# Mutating a minibinder against a Chitinophaga FHA domain-containing protein

Target, an FHA domain-containing protein from Chitinophaga: MEKIATPIGIRLTNKVTNRYFELKFFNAAHFGREKMGKSIFNDNSISRNHCMIKLIKDDYWVVDVGSTYGTFVEVDGEDIACTSLVQLQNGGTLKLATIPFLVEYIY

Starting minibinder: MSDEEEKEEELMEELEELRREFFEVRDEGDEDDALSVLREVAVLFDKVDEFRSSSSDIYSIVNGMLDYIFDFIAKKKLQ

Here is the predicted structure of the unmutated complex.
């Protein structure tokens, strides 16, 4: 039985507005206010240079790159600050400041 | 000199400074040093990405540093 396929991108859905953004990328992607997917990042609490996401093997990893209010991954109801690299989960929640995004891998 | 060429020269200068820090971290740095460089690379990546087509060589070098730093930190966490 083969492993789960390697993802080719990520979908982020703003869980408050239900608007979403998809990005297919092979290198790191930079996220923040006024970056790709501006519509889902339309909140002043989100920094212009907020976080970066990169695929490592079969999972995406996120790191905060100097945001004002932080980047967090919710695991079992707790927010883990992304002060170093933190693994995302397909179907998990990523928070930029207090704004929750549903994370989905694209295959 | 065009505005694009002037901007590329500025990006090259930033890249050279960052590469010196990168090599110091690669050789003697810890995770905190790597995270500090990663944040600087992220800023340069953002500048290069917005400047896109005229900085393809710089973009490739910056992406290479990002890739290495991510893997460096990930290896420490997985080992």
């Amino acid at each position: 039985m083969e492993k789960i396929a390697t993802p080719i991108g990520i979908r982020l859905t703003n869980k408050v507005t239900n608007r979403y953004f998809e990005l297919k990328f092979f290198n790191a992607a930079h996220f923040g206010r006024e970056k790709m997917g501006k519509s889902i990042f339309n909140d002043n609490s989100i920094s212009r240079n907020h976080c970066m996401i990169k695929l490592i093997k079969d999972d995406y990893w996120v790191v905060d790159v100097g945001s004002t209010y932080g980047t967090f991954v919710e695991v079992d109801g707790e927010d883990i600050a992304c002060t170093s690299l933190v693994q995302l989960q397909n179907g998990g929640t990523l928070k930029l400041a207090t704004i929750p995004f549903l994370v989905e891998y694209i295959y | 000199m065009s505005d694009e060429e002037e901007k590329e020269e500025e990006l090259m200068e930033e890249l050279e400074e960052l590469r010196r820090e990168f090599f110091e971290v690669r050789d003697e740095g810890d995770e905190d040093d790597a995270l500090s460089v990663l944040r600087e690379v992220a800023v340069l990546f953002d500048k290069v990405d917005e400047f896109r087509s005229s900085s393809s060589d710089i973009y490739s070098i910056v992406n290479g540093m990002l890739d290495y730093i991510f893997d460096f930190i990930a290896k420490k966490k997985l080992q």

All structures and binding effects described here were predicted by computation, and none was measured.

## 1. I73W

Versus the starting design, the I73W mutant was predicted to be the weaker binder. I73, on binder helix 3, had rested against target L85, and with tryptophan there the binder could not be placed reliably on the target. The indole may have been too bulky for the spot. The starting design remained the current lead.

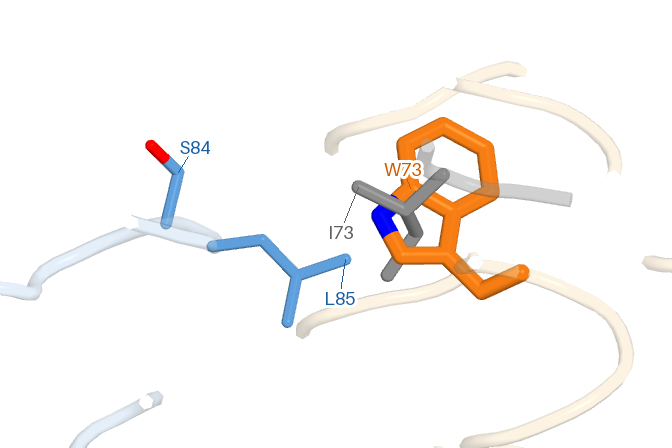
I73W beside target S84 and L85, with the old side chain in gray, the new one in orange and target residues in blue. Each close-up shows one of several predicted models, with close polar atoms joined by dashes; the discussion ignores those that don't recur across predictions.

## 2. F70Y

F70Y weakened predicted affinity for the target and was dropped. F70, on binder helix 3, had lain in a largely nonpolar patch formed by target M52, K54, I56, V63 and L85. The mutant gave no dependable model of the complex. Tyrosine adds only a hydroxyl, so the likely cost was burying a polar group or crowding the tip of the ring.

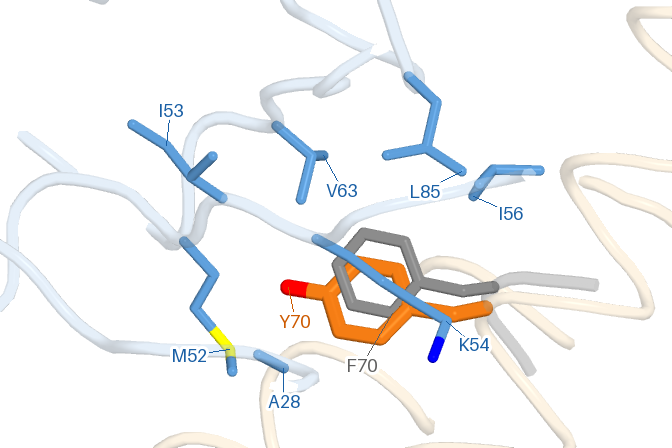
F70Y among target A28, M52, I53, K54, I56, V63 and L85.

## 3. L35P, L66M, K77R

In silico, L35P, L66M and K77R together lowered affinity, so the current lead stood. Binder L35 on helix 2 had touched target S84, while L66 and K77 on helix 3 had met target M52 and L85, respectively. The mutant's binding arrangement was uncertain. Proline disrupts helical hydrogen bonding, making L35P a suspect, but its effect was not isolated.

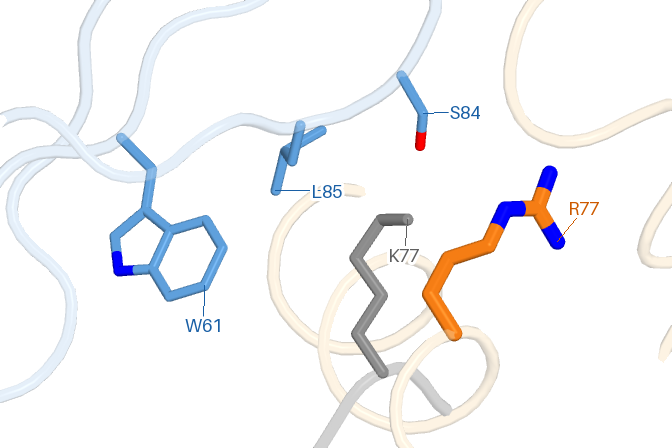
K77R near target W61, S84 and L85, with the mutant overlaid on the earlier design's pose.

## 4. F45D, D46W, F70W

Incorporating F45D, D46W and F70W left computed affinity about the same. On binder helix 2, F45 had leaned on target H30 and M52; D45 kept only H30, now with a hydrogen bond. Binder W46 replaced the aspartate's salt bridge to target K35 and contact with H30 by packing against K35, R48 and N49, while binder D49 took over the bridge.

Binder W70 kept the phenylalanine's partners and also reached target I53, W61 and V62. Gains and losses may have cancelled, and none of these mutations was kept.

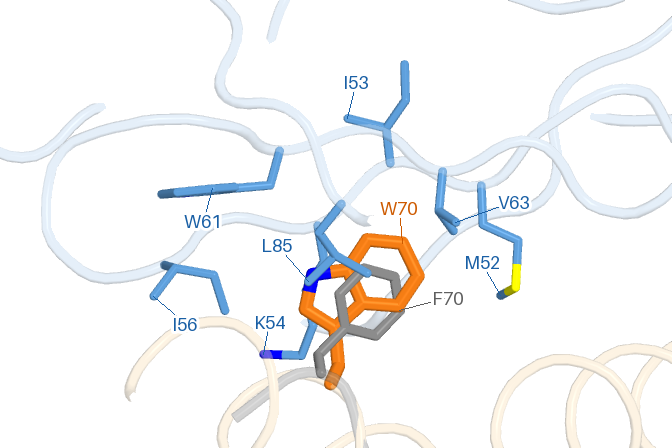
F70W among target M52, I53, K54, I56, W61, V63 and L85.

## 5. L35T, I73N, K77M

Modelled engagement of the target waned with L35T, I73N and K77M, and the mutant was set aside. Binder L35 had covered target S84, and binder I73 and K77 had both lain against target L85. No trustworthy placement emerged for the mutant. Threonine and asparagine are more polar and less suited to helices than the residues they replaced, which may have contributed.

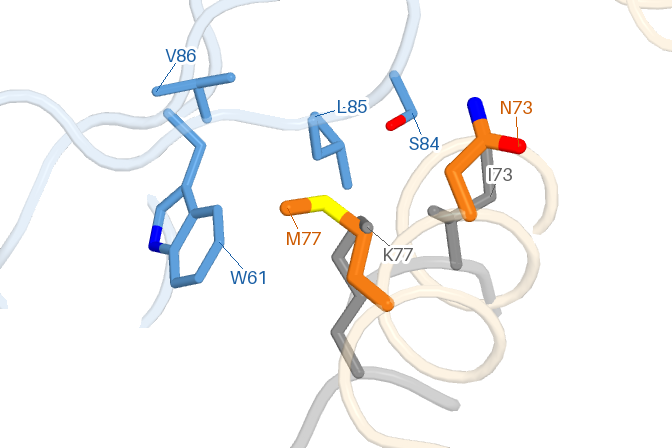
K77M and I73N near target W61, S84, L85 and V86.

## 6. F45L, D71S, A74L

Swapping in F45L, D71S and A74L gave a stronger predicted binder, which became the current lead. On binder helix 3, A74 had only grazed target I56 and L85, whereas L74 packed against I56 and W61. Binder L45 kept just a light touch on target H30 and M52, and binder S71 lost the aspartate's faint contact with target I56. The new nonpolar packing was a plausible source of the gain, although the three mutations were not separated.

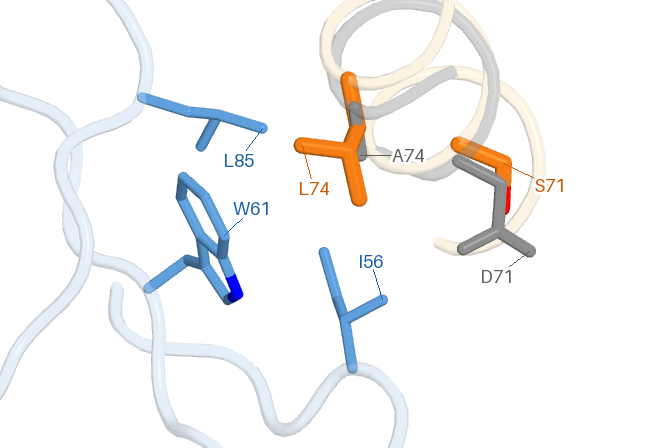
A74L and D71S beside target I56, W61 and L85.

## 7. L74Y

Against the current lead, the L74Y mutant was predicted to bind more strongly, and it was carried forward. Like the leucine, binder Y74 sat against target I56 and W61, and elsewhere binder L38 picked up target V65. A broad aromatic ring probably covered the isoleucine and tryptophan surface better than a branched aliphatic chain.

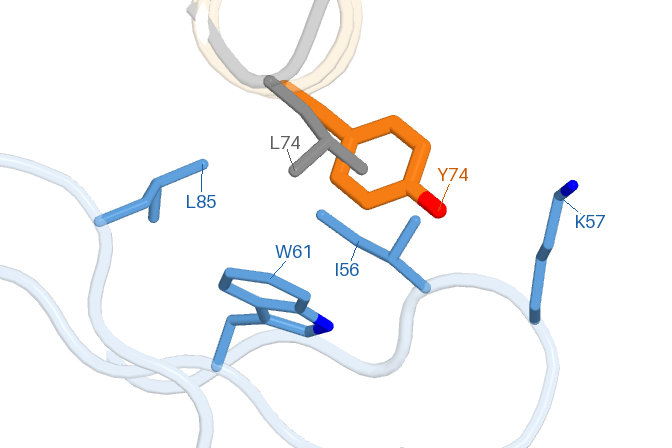
L74Y beside target I56, K57, W61 and L85.

## 8. A42S

A42S weakened computed affinity and was not retained. A42, on binder helix 2, had nestled against target V65. Serine kept that contact, reached target M52 and hydrogen-bonded to target N49, but binder D46 lost its packing against N49. The new bond may not have repaid the cost of stripping water from a hydroxyl beside nonpolar residues.

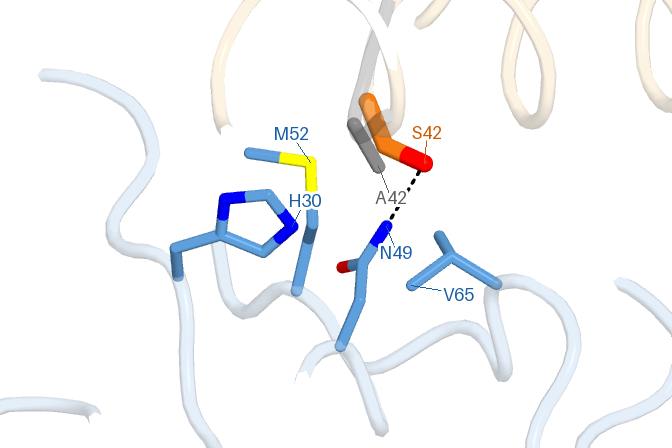
A42S with target H30, N49, M52 and V65.

## 9. M65K

In the calculations, M65K lowered affinity sharply, leaving the current lead in place. Neither methionine nor lysine at this position on binder helix 3 made lasting contact with the target, so the interface did not explain the result. M65 may have helped hold the binder's helices together, a role that a charged residue would fill poorly.

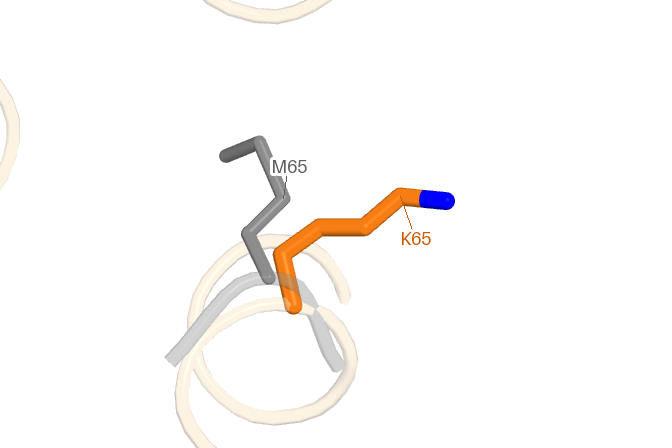
M65K on the binder, with no target residue near enough to be drawn.

## 10. I73V

Incorporating I73V reduced predicted affinity, so isoleucine stayed. Binder V73 still touched target L85, but binder L38 lost target V65 and binder F70 lost target M52. Removing a single carbon apparently changed how both helices were seated. Together with I73W, this suggested a narrow size preference.

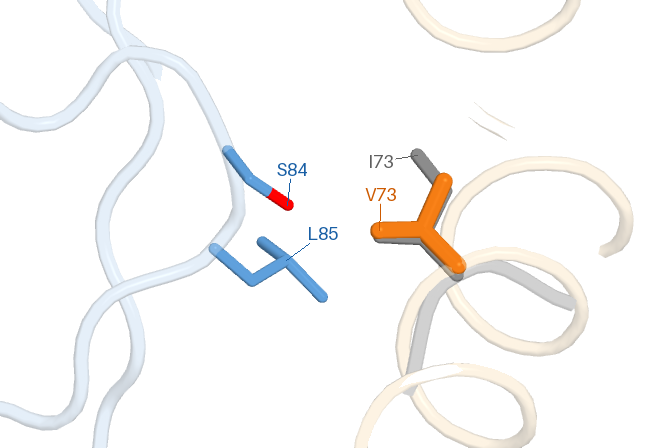
I73V beside target S84 and L85.

## 11. Y74E

Predicted engagement of the target fell steeply with Y74E, and the mutant was discarded. Binder Y74 had covered target I56 and W61, whereas glutamate merely brushed I56 and L85. Binder L35 also came away from target S84. Across alanine, leucine, tyrosine and glutamate, the simplest reading was that this site rewarded a large hydrophobic surface.

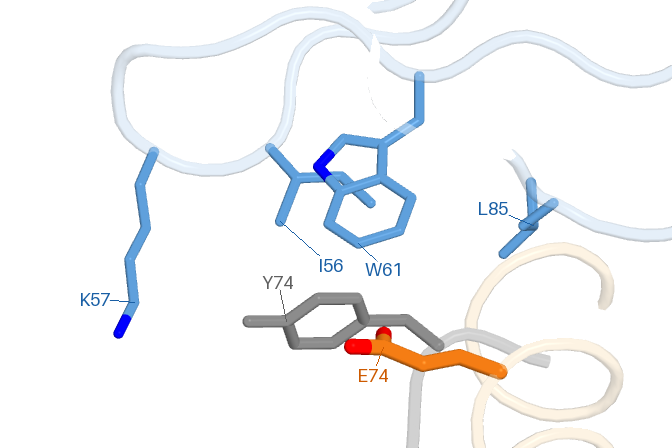
Y74E near target I56, K57, W61 and L85.

## 12. D46T

Swapping in D46T left a weaker binder in the model, and the current lead was unchanged. D46, on binder helix 2, had formed salt bridges with target K35 and R48 and packed against N49. Threonine offered only a hydrogen bond to N49.

Elsewhere, binder L38 gained target M52 and binder D49 hydrogen-bonded to target H30. However, binder L35 and F70 lost target S84 and M52, respectively, and binder E50 approached the like-charged target E34. Losing the acid between two basic residues was probably the main cost.

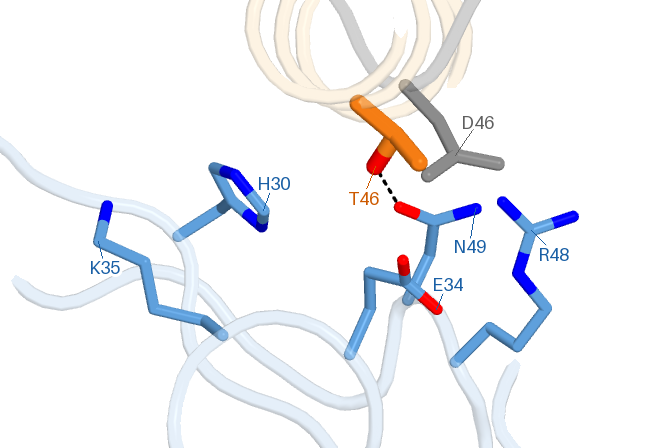
D46T among target H30, E34, K35, R48 and N49.

## 13. E31Q, D46E, E50R

Versus the current lead, the mutant carrying E31Q, D46E and E50R on helix 2 was predicted to bind more weakly, and it was dropped. Binder Q31 preserved the hydrogen bond to target S84, and binder L38 gained target M52. Binder E46 still touched target N49 but lost both salt bridges despite keeping its charge. Binder R50 put a positive charge near target R48, where E50 had formed a salt bridge. Poorer charge pairing was a likely cause, though no single mutation could be blamed.

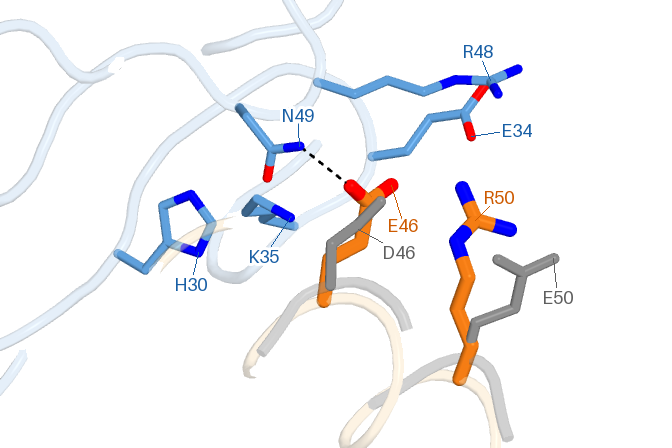
D46E and E50R with target H30, E34, K35, R48 and N49.

## 14. E31K

E31K weakened modelled affinity and was not adopted. E31, on binder helix 2, had hydrogen-bonded to target S84, which lysine hardly reached. Binder L35, L38 and A42 lost target S84, V63 and V65, respectively. Instead, L38 and A42 met target M52, and binder D46 hydrogen-bonded to target H30. This rearrangement suggested that a hydrogen-bond acceptor at position 31 helped keep the helix aligned.

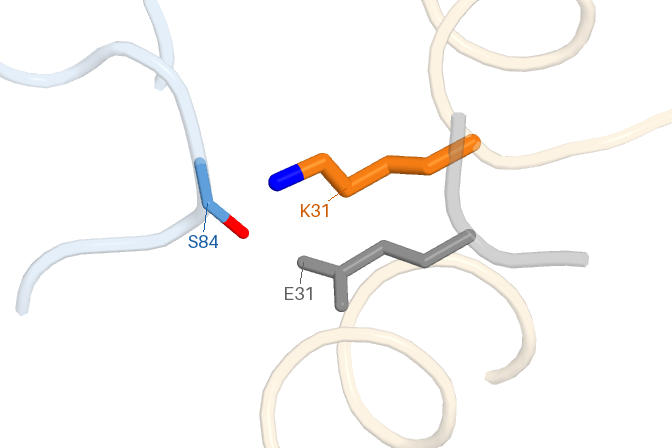
E31K beside target S84.

## 15. L35Q

In silico, L35Q lowered affinity by a wide margin, so leucine was kept. Binder L35 had packed against target S84. Glutamine did too, and added hydrogen bonds to S84 and the backbone of target T83, so the contacts alone did not account for the loss. Those bonds may simply have replaced bonds to water, while the benefit of burying leucine was forfeited.

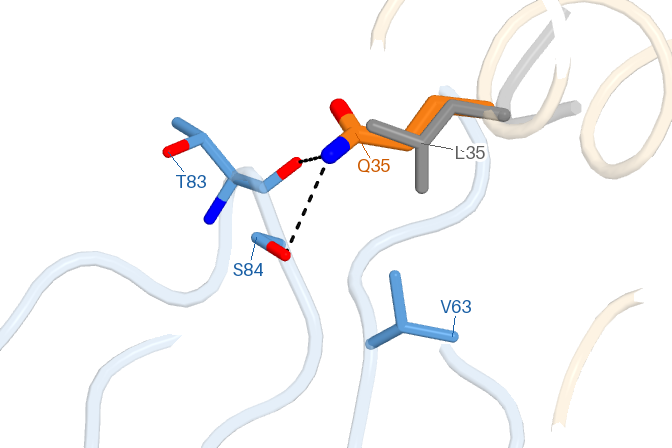
L35Q with target V63, T83 and S84.

## 16. V43F

Incorporating V43F made little difference to predicted affinity, and the current lead stood. Both valine and phenylalanine at this position on binder helix 2 only skimmed target N49. The larger ring evidently found no useful extra surface to cover.

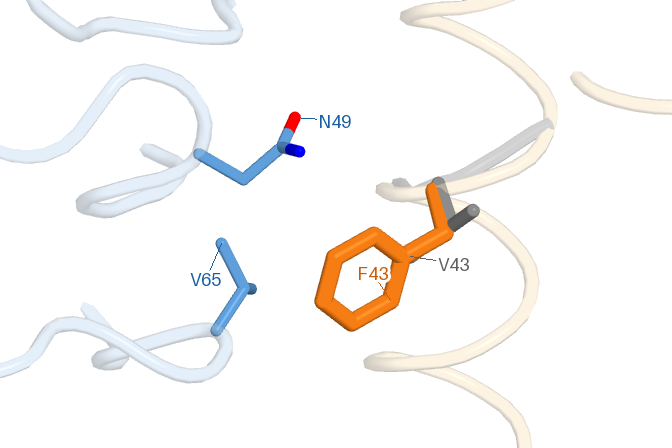
V43F near target N49 and V65.

## 17. E50Q

Computed engagement of the target intensified with E50Q, and this mutant became the current lead. E50, on binder helix 2, had formed a salt bridge with target R48, whereas glutamine made only glancing contact. That change did not explain the gain. Binder D46 already paired with R48, so neutralizing position 50 may have eased repulsion among binder D46, D49 and E50 at little cost.

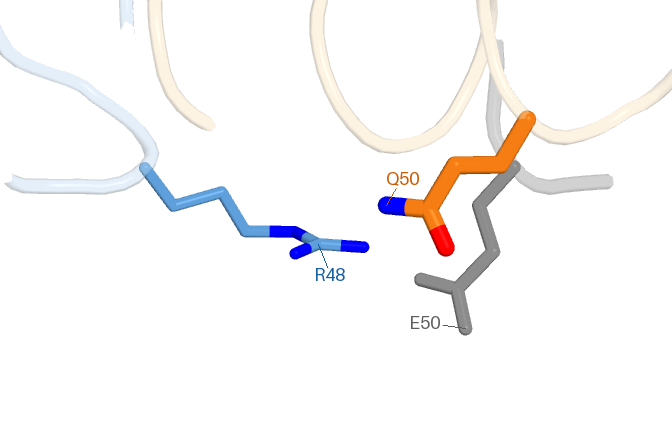
E50Q beside target R48.

## The final design and what the target wants

The best design carried F45L, D71S, A74Y (by way of leucine) and E50Q. It was predicted to bind far better than the starting design, and its interface was modelled with confidence.

Final sequence: MSDEEEKEEELMEELEELRREFFEVRDEGDEDDALSVLREVAVLLDKVDQFRSSSSDIYSIVNGMLDYIFSFIYKKKLQ

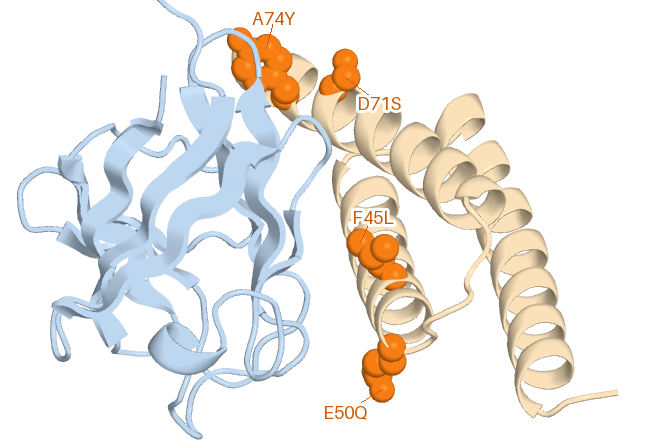
The whole final complex, with the target in pale blue, the binder in pale orange and side chains that differ from the start as orange spheres.

On binder helix 3, the predictions favored well-fitted hydrophobic side chains. F70 covered target A28, M52, K54, V63 and L85, with binder L66 alongside on A28 and M52. Position 74 did best as an aromatic tyrosine against target I56, K57 and W61, and position 73 as isoleucine against target L85. Around these, binder D67 paired with target K54, binder N63 touched target N27, and binder K77 hydrogen-bonded to the backbone of target L85.

On binder helix 2, they favored a hydrogen-bond acceptor at 31 and leucine at 35, both facing target S84. Binder L38, R39 and a small, nonpolar A42 gathered around target V65. Aspartate was preferred at 46, where it bridged target K35 and R48, while neutral glutamine outperformed glutamate at 50.

The predictions most strongly disfavored glutamine at binder position 35, glutamate at 74 and lysine at 65, even though the last made no lasting target contact. They also argued against adding a hydroxyl at 42 or 70, resizing I73, reversing the charge at 31 or removing it at 46. Extra hydrogen bonds or salt bridges did not by themselves make a better predicted binder.